Researcher: The target is a CHY-type domain-containing protein from Staphylococcaceae: MTEHLIEGIAVDEQGRCAHYNAPVDIVCYKFPDSNTYYPCHLCYEEINHKSPAEKYPIHSEVPAVLCGVCQTEIPINQYVNVTQCPNCTHPFNPGCKNHFHYYFEI

The starting antibody Fv, numbered sequentially along each chain, is: VH: EVKLVESGGGLVQPGGSRKLSCAASGFPFSKYSMAWVRQAPGKGPEWVAFITMDGGNKYYADTVTGRFTISRENAKNTLYLEMSSLRSEDTAMYYCARVPYRSSNKEPDGYWGQGTSVTVSS VL: DVVMTQTPLSLPVSLGDQASISCRSSQSLLSRNGNTYLHWYLQKPGQSPKLLIYKVSNRASGVPDRFSGSGSGTDFTLKISRVEAEDLGVYFCSQERGVKATFGGGTKLEIK

Predicted starting complex, target first:
Amino acid sequence: MTEHLIEGIAVDEQGRCAHYNAPVDIVCYKFPDSNTYYPCHLCYEEINHKSPAEKYPIHSEVPAVLCGVCQTEIPINQYVNVTQCPNCTHPFNPGCKNHFHYYFEI
Amino acid sequence: EVKLVESGGGLVQPGGSRKLSCAASGFPFSKYSMAWVRQAPGKGPEWVAFITMDGGNKYYADTVTGRFTISRENAKNTLYLEMSSLRSEDTAMYYCARVPYRSSNKEPDGYWGQGTSVTVSS
Amino acid sequence: DVVMTQTPLSLPVSLGDQASISCRSSQSLLSRNGNTYLHWYLQKPGQSPKLLIYKVSNRASGVPDRFSGSGSGTDFTLKISRVEAEDLGVYFCSQERGVKATFGGGTKLEIK
Repeated sequence: MTEHLIEGIAVDEQGRCAHYNAPVDIVCYKFPDSNTYYPCHLCYEEINHKSPAEKYPIHSEVPAVLCGVCQTEIPINQYVNVTQCPNCTHPFNPGCKNHFHYYFEI
Repeated sequence: EVKLVESGGGLVQPGGSRKLSCAASGFPFSKYSMAWVRQAPGKGPEWVAFITMDGGNKYYADTVTGRFTISRENAKNTLYLEMSSLRSEDTAMYYCARVPYRSSNKEPDGYWGQGTSVTVSS
Repeated sequence: DVVMTQTPLSLPVSLGDQASISCRSSQSLLSRNGNTYLHWYLQKPGQSPKLLIYKVSNRASGVPDRFSGSGSGTDFTLKISRVEAEDLGVYFCSQERGVKATFGGGTKLEIK
């Protein structure tokens, strides 16, 4: 059994949601206030009715990024420097870098 | 209290068109994904169309793809379903529905309106 | 697509009887996180479906404890321990995972 809770809107088995549902949209994020993973910032906002109060620094070593394909947690500083999962090699959405500010403190 | 009130149904001939509306109140409409679900007489419900809270993504059942269009006006708290090329098998009660979030620890917060009837008959 | 099959289609009962309704899915509904997003709805005459049981066995707010749900994988059961008049109507199971939700065809609970 997996221990990773993913919350969102219409979430599939690999962490895609209604907002980002391409084959490469398999990355989920957590924030300092809980161990819950969210497929995207819109899922967070719809569920919690607010933006995250705190975000991890982008250079942090905290494993706060989840590959939805293999369920591996990835340190933030590693995630931001790769284009695919370091464990299972599934490609990440190349556009994710344009959204880092929603998930991490820059 | 959450309210979803559908309108725009009625009798239509095959090949015809209809536009359904759903007026929402009692919750922050722009913060919820929405759907249309239909139920033919004597049958189980069938998901028809889904739209994200910002209107950025739309999804359709295969049975309606290319014929139906879901849309929303968040400023007016209103959801729409434009139906064209209607067939007799589209005859159903059409429900506007608030899509529940998915949580391991919480009761789903979905909600269905009372529906509007569409009858496609010659 | 996940096909949901309910039996029986009609369930005549006397008030006070126990009732049992079966729902089967064409594939396992167990998520990798251990949850099963199998829900039950009750649709009373002239009304829209209302949530009764969520995630197999959890009663929705305001649902009496005479309702219970059970099952795993592909086989699920709704039980009513003592049927009351307000329980009459059509019961639907659903799976609600991803964008595409699918529903069973319904079981009509009616007086004998």

Modeller: All structures and binding effects here are computed estimates, untested by experiment.

Researcher: The first round makes heavy-chain Ser33→Gly and Asn57→Thr. The serine's backbone hydrogen-bonds to the target's Glu46, and the asparagine rests on its His19. Does the pair do anything to binding at all?

Modeller: Yes, predicted binding weakens sharply, and no reliable complex emerges. Glycine may loosen the loop, or branched threonine may fit poorly against the histidine.

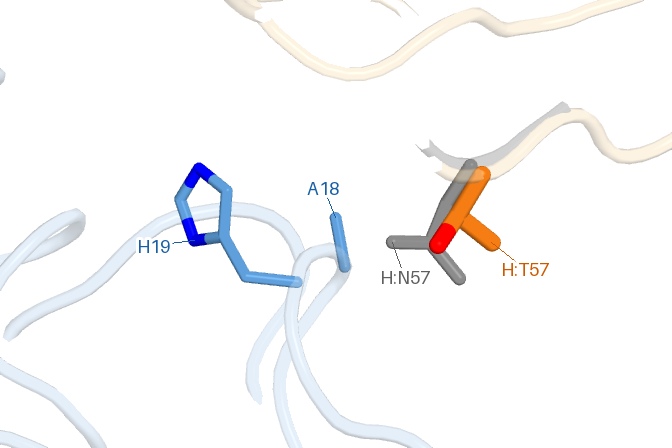
Heavy-chain Asn57→Thr overlaid on the parent pose near target Ala18 and His19, with the old side chain gray, the new orange and the target blue. The close-ups each come from a single predicted structure, whose polar contacts are dashed; some don't hold up in repeat predictions, and the text doesn't count them.

Researcher: Next come heavy-chain Tyr59→Phe and light-chain Arg32→Tyr. Tyr59 hydrogen-bonds to the target's Ala18 backbone and touches Asn21; Arg32 engages target Glu13, Gln71 and the Gly68 and Val69 backbone. Briefly, how does binding change?

Modeller: It is predicted to erode badly, leaving the placement uncertain. Losing the hydroxyl or the guanidinium could each break hydrogen bonds to the target's backbone.

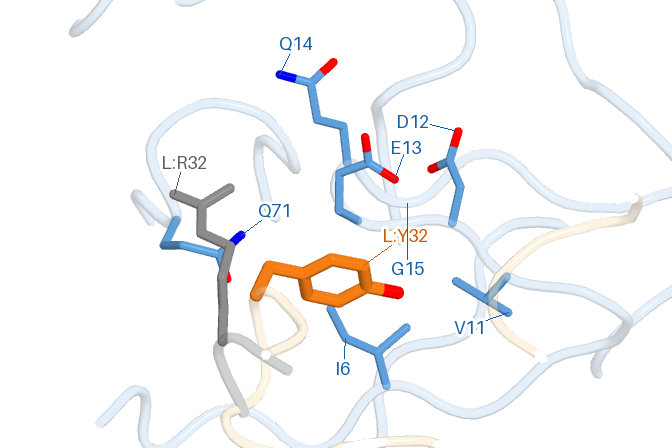
Light-chain Arg32→Tyr near target Glu13 and Gln71.

Researcher: Heavy-chain Phe50 lies against target Ala10 and Ala18, while light-chain Arg97 grazes target Glu13. Tighter or looser after Phe50→Tyr with Arg97→Lys?

Modeller: Much looser in the prediction, with no dependable docking. The added hydroxyl may lack a partner between those nonpolar alanines, though the lysine could also contribute.

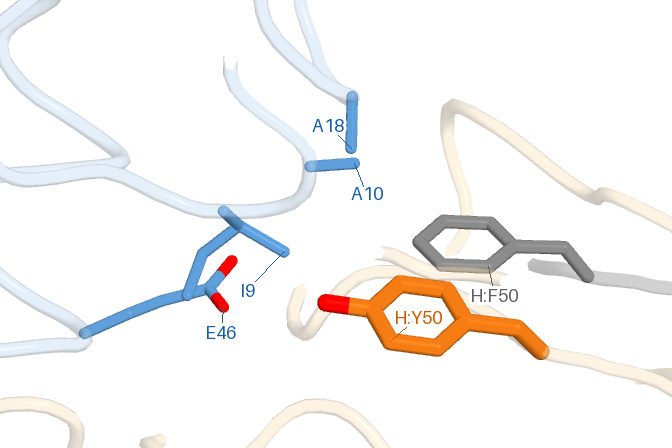
Heavy-chain Phe50→Tyr near target Ile9, Ala10 and Ala18.

Researcher: Does heavy-chain Phe50→Tyr do anything alongside light-chain Arg32→Lys, which replaces the arginine reaching target Glu13, Gly68 and Val69?

Modeller: Yes, modelled binding falls steeply, and the complex is unresolved. Lysine keeps the charge but lacks arginine's broad hydrogen-bonding head. That may matter, but Tyr50 is equally suspect.

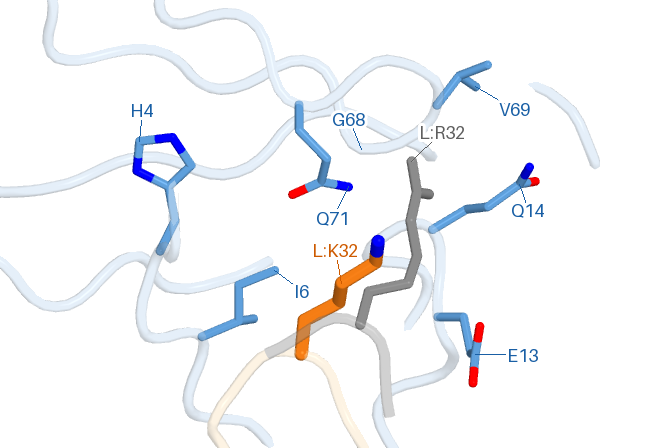
Light-chain Arg32→Lys near target Glu13, Gly68, Val69 and Gln71.

Researcher: Heavy-chain Tyr32 leans on target His49, and heavy-chain Ser104 on target Leu5. Sum up the effect of Tyr32→Phe with Ser104→Tyr.

Modeller: Predicted binding stays about as it is. Both contacts persist, and Tyr104 adds a backbone hydrogen bond to target Glu7. The ring at 32 probably suffices without its hydroxyl. The parent sequence is unchanged.

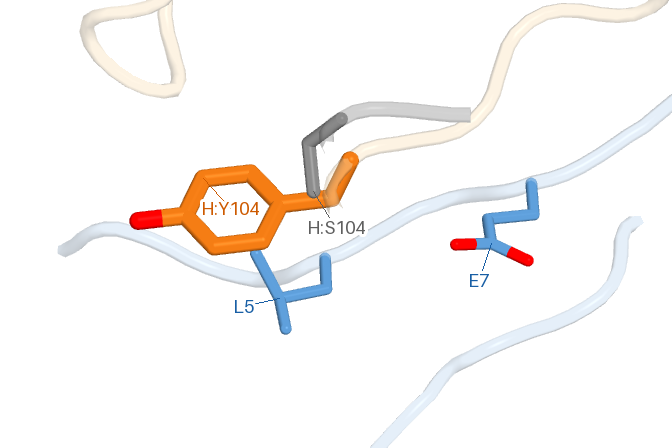
Heavy-chain Ser104→Tyr beside target Leu5 and Glu7.

Researcher: Now heavy-chain Tyr59→Thr, at the contact with target Ala18 and Asn21, joins light-chain Asn33→His, where the asparagine brushes target His4. Tighter or looser?

Modeller: Far looser, as computed, without a credible binding arrangement. Threonine has a hydroxyl but is probably too short to reach the Ala18 backbone. The histidine's share is unknown.

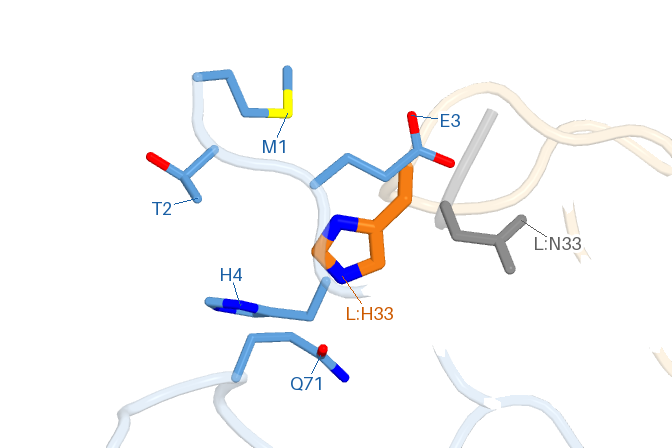
Light-chain Asn33→His near target His4 and Gln71.

Researcher: Light-chain Ser31 hydrogen-bonds to target Glu13. Does Ser31→Asp, with heavy-chain Phe50→Tyr beside the target's alanines, affect binding?

Modeller: Yes, it is predicted to weaken greatly, with no settled pose. Aspartate would plausibly repel the glutamate. Still, every variant carrying Tyr50 has fared badly, so that mutation may be enough.

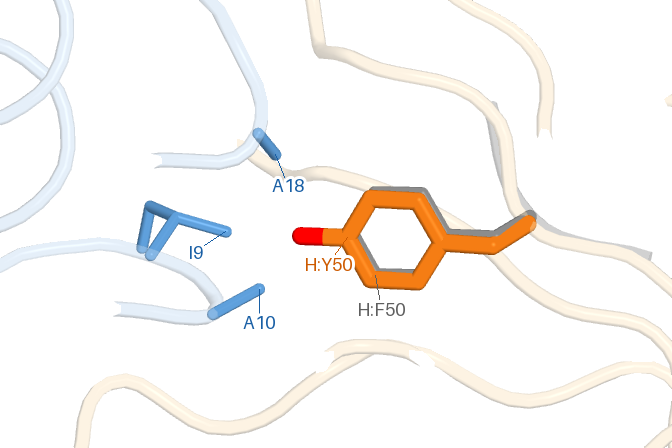
Heavy-chain Phe50→Tyr overlaid on the parent pose near target Ile9, Ala10 and Ala18.

Researcher: Light-chain Asn33 only skims target His4, and light-chain Glu96 has no stable target contact. What do Asn33→Thr and Glu96→Leu do?

Modeller: They boost predicted binding greatly, and this becomes the parent sequence. Thr33 lightly touches target His4, Ile6 and Glu13, while Leu96 makes no lasting contact. Heavy-chain Tyr101 leaves target Ile47 to pack on Ala10 and pair with its backbone. Heavy-chain Arg102 trades its bond to target Gly8 for packing on Ile9, and heavy-chain Phe50 loses target Ala10. The gain may therefore be indirect, through loop rearrangement or less negative charge near an acidic target. Neither mutation alone can be credited.

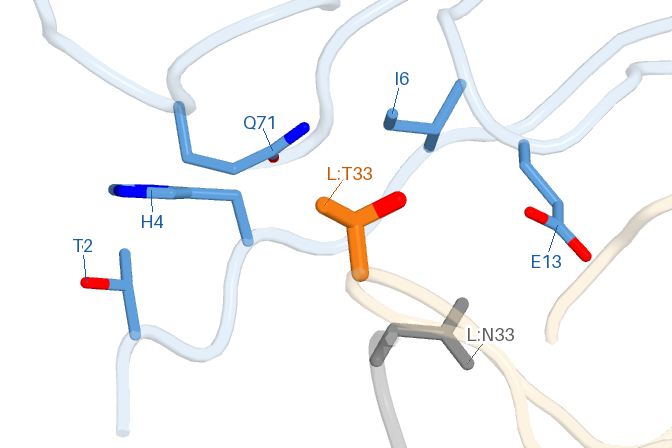
Light-chain Asn33→Thr near target His4, Ile6 and Glu13.

Researcher: That lightly engaged threonine now changes through light-chain Thr33→Phe, alongside heavy-chain Glu107→Arg, at a position with no steady target contact. Tighter or looser?

Modeller: Looser, by prediction, so the parent sequence stays. Phe33 packs against target Ile6, Glu13, Gln14 and Gln71, and Arg107 finds no stable partner. Heavy-chain Ser103 gains a hydrogen bond to target Glu7, but heavy-chain Tyr101 slips from target Ala10 back to Ile47. The charge reversal may disturb that heavy-chain loop, outweighing the added packing.

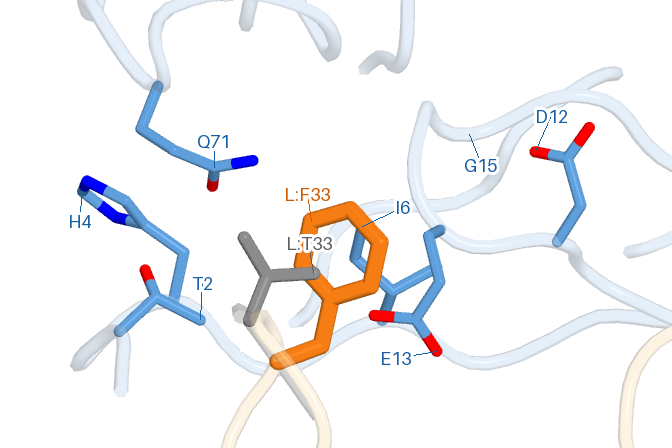
Light-chain Thr33→Phe near target Ile6, Glu13 and Gln71.

Researcher: Heavy-chain Ser33 now bonds to target Glu46 through both backbone and side chain, and light-chain Val99 covers target Ala10. Do Ser33→Asn and Val99→Ser matter?

Modeller: Yes, expected binding drops heavily, and the antibody has no clear seat. Asparagine may disrupt the serine's bonding geometry, while losing valine removes a nonpolar cover.

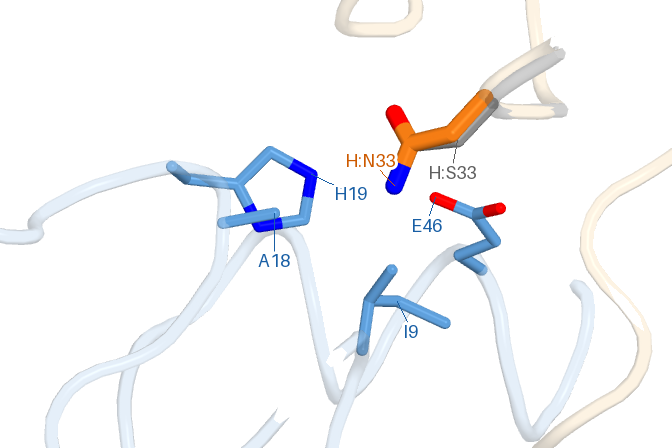
Heavy-chain Ser33→Asn overlaid on the parent pose near target His19 and Glu46.

Researcher: Heavy-chain Tyr101 holds target Ala10, and heavy-chain Arg102 packs against target Ile9 and Ile47. Briefly describe binding after Tyr101→Arg and Arg102→Lys.

Modeller: It erodes severely in the prediction, and no trustworthy complex forms. This patch is largely nonpolar, so the ring and arginine's flat head may supply packing that the replacements cannot.

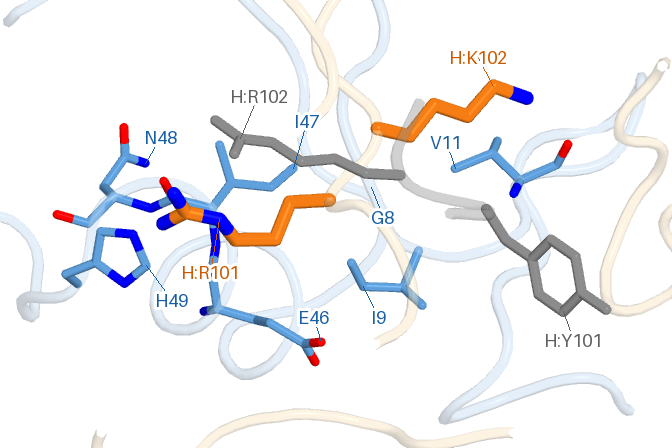
Heavy-chain Tyr101→Arg and Arg102→Lys overlaid on the parent pose near target Ile9, Val11 and Ile47.

Researcher: Heavy-chain Thr52 sits against target Ala18 and His19, and heavy-chain Tyr59 bonds to that alanine's backbone. Tighter or looser with Thr52→Ile and Tyr59→Lys?

Modeller: Much looser, as modelled, with the orientation in doubt. Isoleucine may crowd the site. As with phenylalanine and threonine at 59, lysine probably cannot reproduce a hydroxyl held out on a rigid ring.

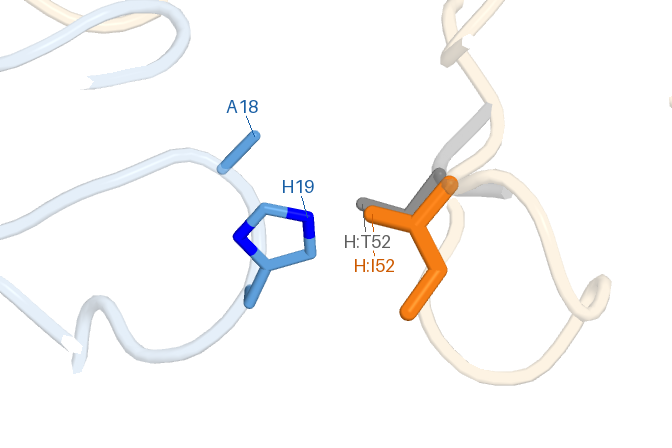
Heavy-chain Thr52→Ile beside target Ala18 and His19.

Researcher: Heavy-chain Asn57 meets target His19, and light-chain Gly98 just reaches target Ala10 and Val11. Does Asn57→His with Gly98→Trp change anything?

Modeller: Yes, predicted binding is far weaker, with no convincing fit. Tryptophan may lack room where glycine approaches the target, so this says little about histidine at 57.

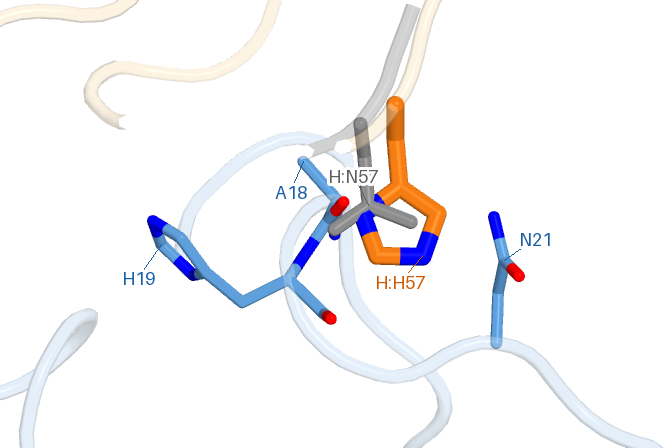
Heavy-chain Asn57→His near target Ala18, His19 and Asn21.

Researcher: Next, heavy-chain Tyr101→Glu and light-chain Gly98→Leu replace residues beside target Ala10. What is the effect, in short?

Modeller: Computed binding erodes drastically, and the pose is undetermined. Glutamate puts negative charge against nonpolar residues near target Glu46, and leucine may obstruct the glycine's close approach.

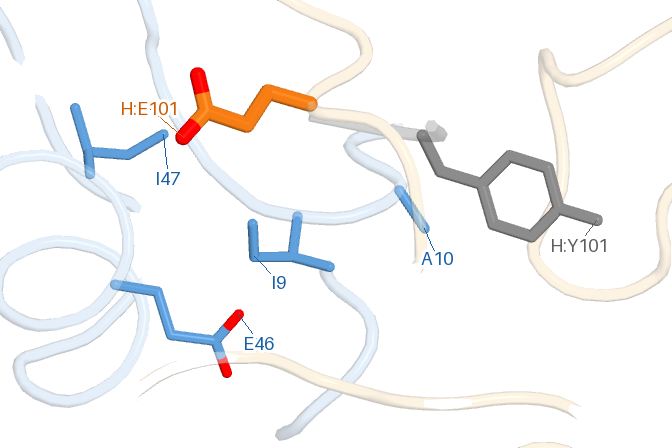
Heavy-chain Tyr101→Glu near target Ile9, Ala10, Glu46 and Ile47.

Researcher: Heavy-chain Ser33 hydrogen-bonds to target Glu46, while heavy-chain Met53 lies along target Leu42 and Glu46. Tighter or looser after Ser33→Lys and Met53→Arg?

Modeller: Far looser, the prediction says, with no reliable docking. Positive charge might seem suited to glutamate, but lysine may not fit the serine's space, and arginine may sacrifice methionine's hydrophobic packing.

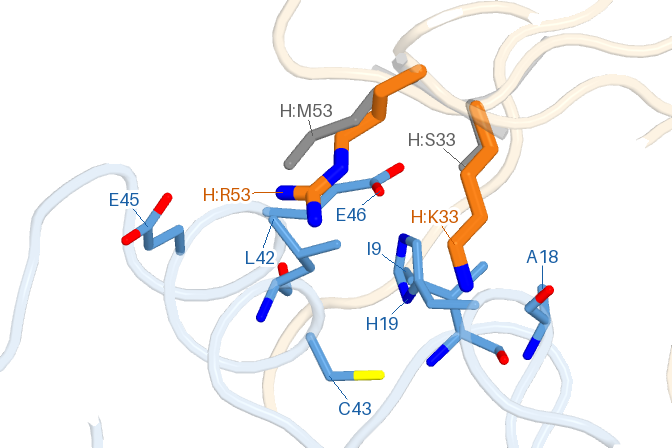
Heavy-chain Ser33→Lys and Met53→Arg overlaid on the parent pose near target Leu42, Glu45 and Glu46.

Researcher: Heavy-chain Val99 has no persistent target contact; heavy-chain Asn105 touches target Leu5 and bonds through its backbone to Glu7. Do Val99→Thr and Asn105→Ser do anything?

Modeller: Yes, they weaken predicted binding. Thr99 stays off the target, and Ser105 merely grazes Glu7. Heavy-chain Tyr101 again leaves target Ala10, moving onto Ile9 and Ile47, while heavy-chain Arg102 returns to target Gly8. Either mutation might undermine the loop's arrangement.

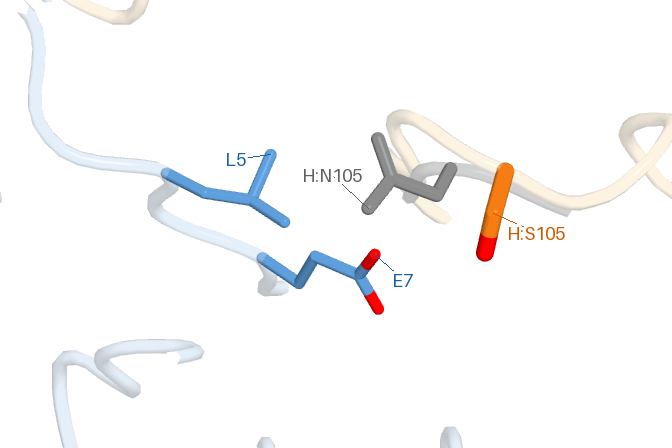
Heavy-chain Asn105→Ser beside target Leu5 and Glu7.

Researcher: Heavy-chain Tyr101→Leu changes the residue paired with target Ala10, and light-chain Gly98→Leu the one skimming Ala10 and Val11. Briefly, what happens?

Modeller: Modelled binding erodes sharply, leaving no well-defined complex. Hydrophobicity may not substitute for a flat ring at 101, but crowding at 98 could explain this alone.

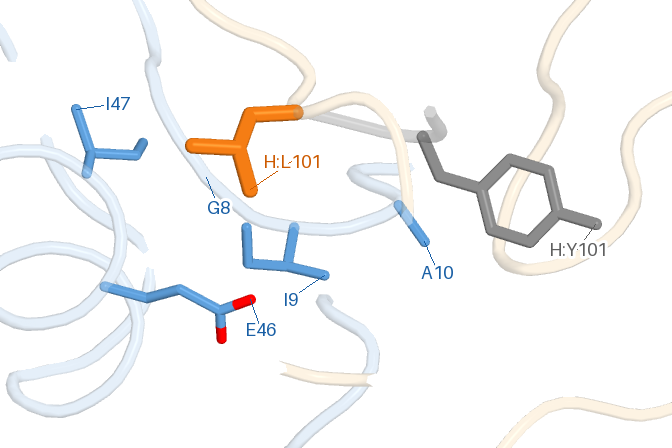
Heavy-chain Tyr101→Leu overlaid on the parent pose near target Ile9, Ala10 and Ile47.

Researcher: Heavy-chain Asn57 rests on target His19, and light-chain Thr33 brushes target His4, Ile6 and Glu13. Tighter or looser with Asn57→Lys and Thr33→Phe?

Modeller: Tighter in the prediction, making this the parent sequence. Lys57 keeps the His19 contact, and Phe33 packs on Ile6, Glu13 and Gly15. Light-chain Arg32 gains hydrogen bonds to target Glu13 and Gln71, though heavy-chain Asn105 loses target Leu5. The ring may fill space that threonine leaves open, and lysine may suit the acidic target. Their shares are inseparable, but the result suggests that heavy-chain Glu107→Arg drives the earlier loss with Phe33.

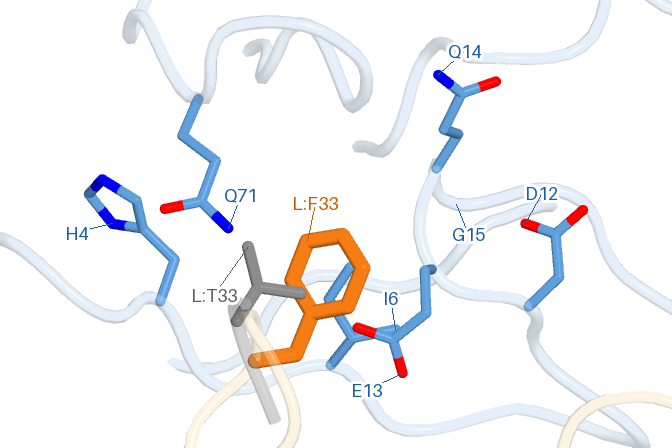
Light-chain Thr33→Phe near target Ile6, Glu13 and Gly15.

Researcher: Which design is best overall?

Modeller: This one, carrying heavy-chain Asn57→Lys and light-chain Asn33→Phe and Glu96→Leu. It is predicted to bind far better than the start, with moderate confidence in the interface: VH: EVKLVESGGGLVQPGGSRKLSCAASGFPFSKYSMAWVRQAPGKGPEWVAFITMDGGKKYYADTVTGRFTISRENAKNTLYLEMSSLRSEDTAMYYCARVPYRSSNKEPDGYWGQGTSVTVSS VL: DVVMTQTPLSLPVSLGDQASISCRSSQSLLSRFGNTYLHWYLQKPGQSPKLLIYKVSNRASGVPDRFSGSGSGTDFTLKISRVEAEDLGVYFCSQLRGVKATFGGGTKLEIK

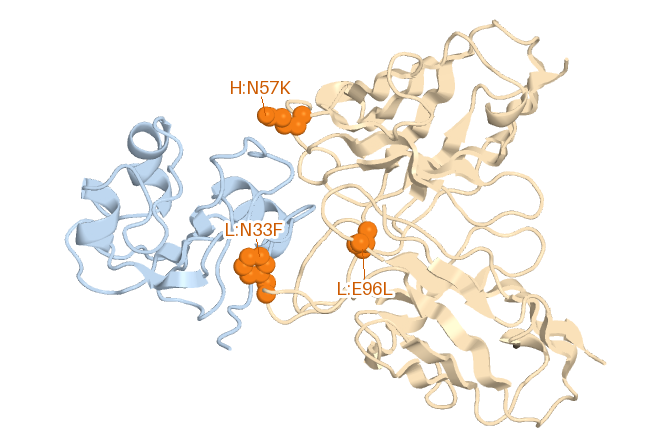
The final complex, with the target pale blue, the binder pale orange and side chains differing from the start as orange spheres.

Researcher: What does this target want from a binder?

Modeller: The predictions favor close backbone pairing along the target's Gly8 to Val11, supplied by heavy-chain Ser103 and Tyr101 and light-chain Gly98. They favor a ring at heavy-chain 101 against target Ala10, with Arg102 alongside covering target Ile9 and Ile47.

Around target Ala18 and His19, they favor the heavy chain's nonpolar Phe50, compact Thr52 and hydrogen-bonding Tyr59, with lysine accommodated at 57. Target Glu46 and Leu42 suit the heavy chain's small, polar Ser33 and hydrophobic Met53. Target Glu13 and its surroundings suit light-chain Arg32 and the Phe33 ring, with leucine behind the interface at 96.

Since mutations come in pairs, the warnings are tentative. The predictions argue against bulk at light-chain 98, an acid facing target Glu13, a hydroxyl on heavy-chain Phe50, and replacing heavy-chain Ser33, Tyr59 or Tyr101 or light-chain Arg32. They also discourage changes, even away from the contact surface, that pull heavy-chain Tyr101 off target Ala10.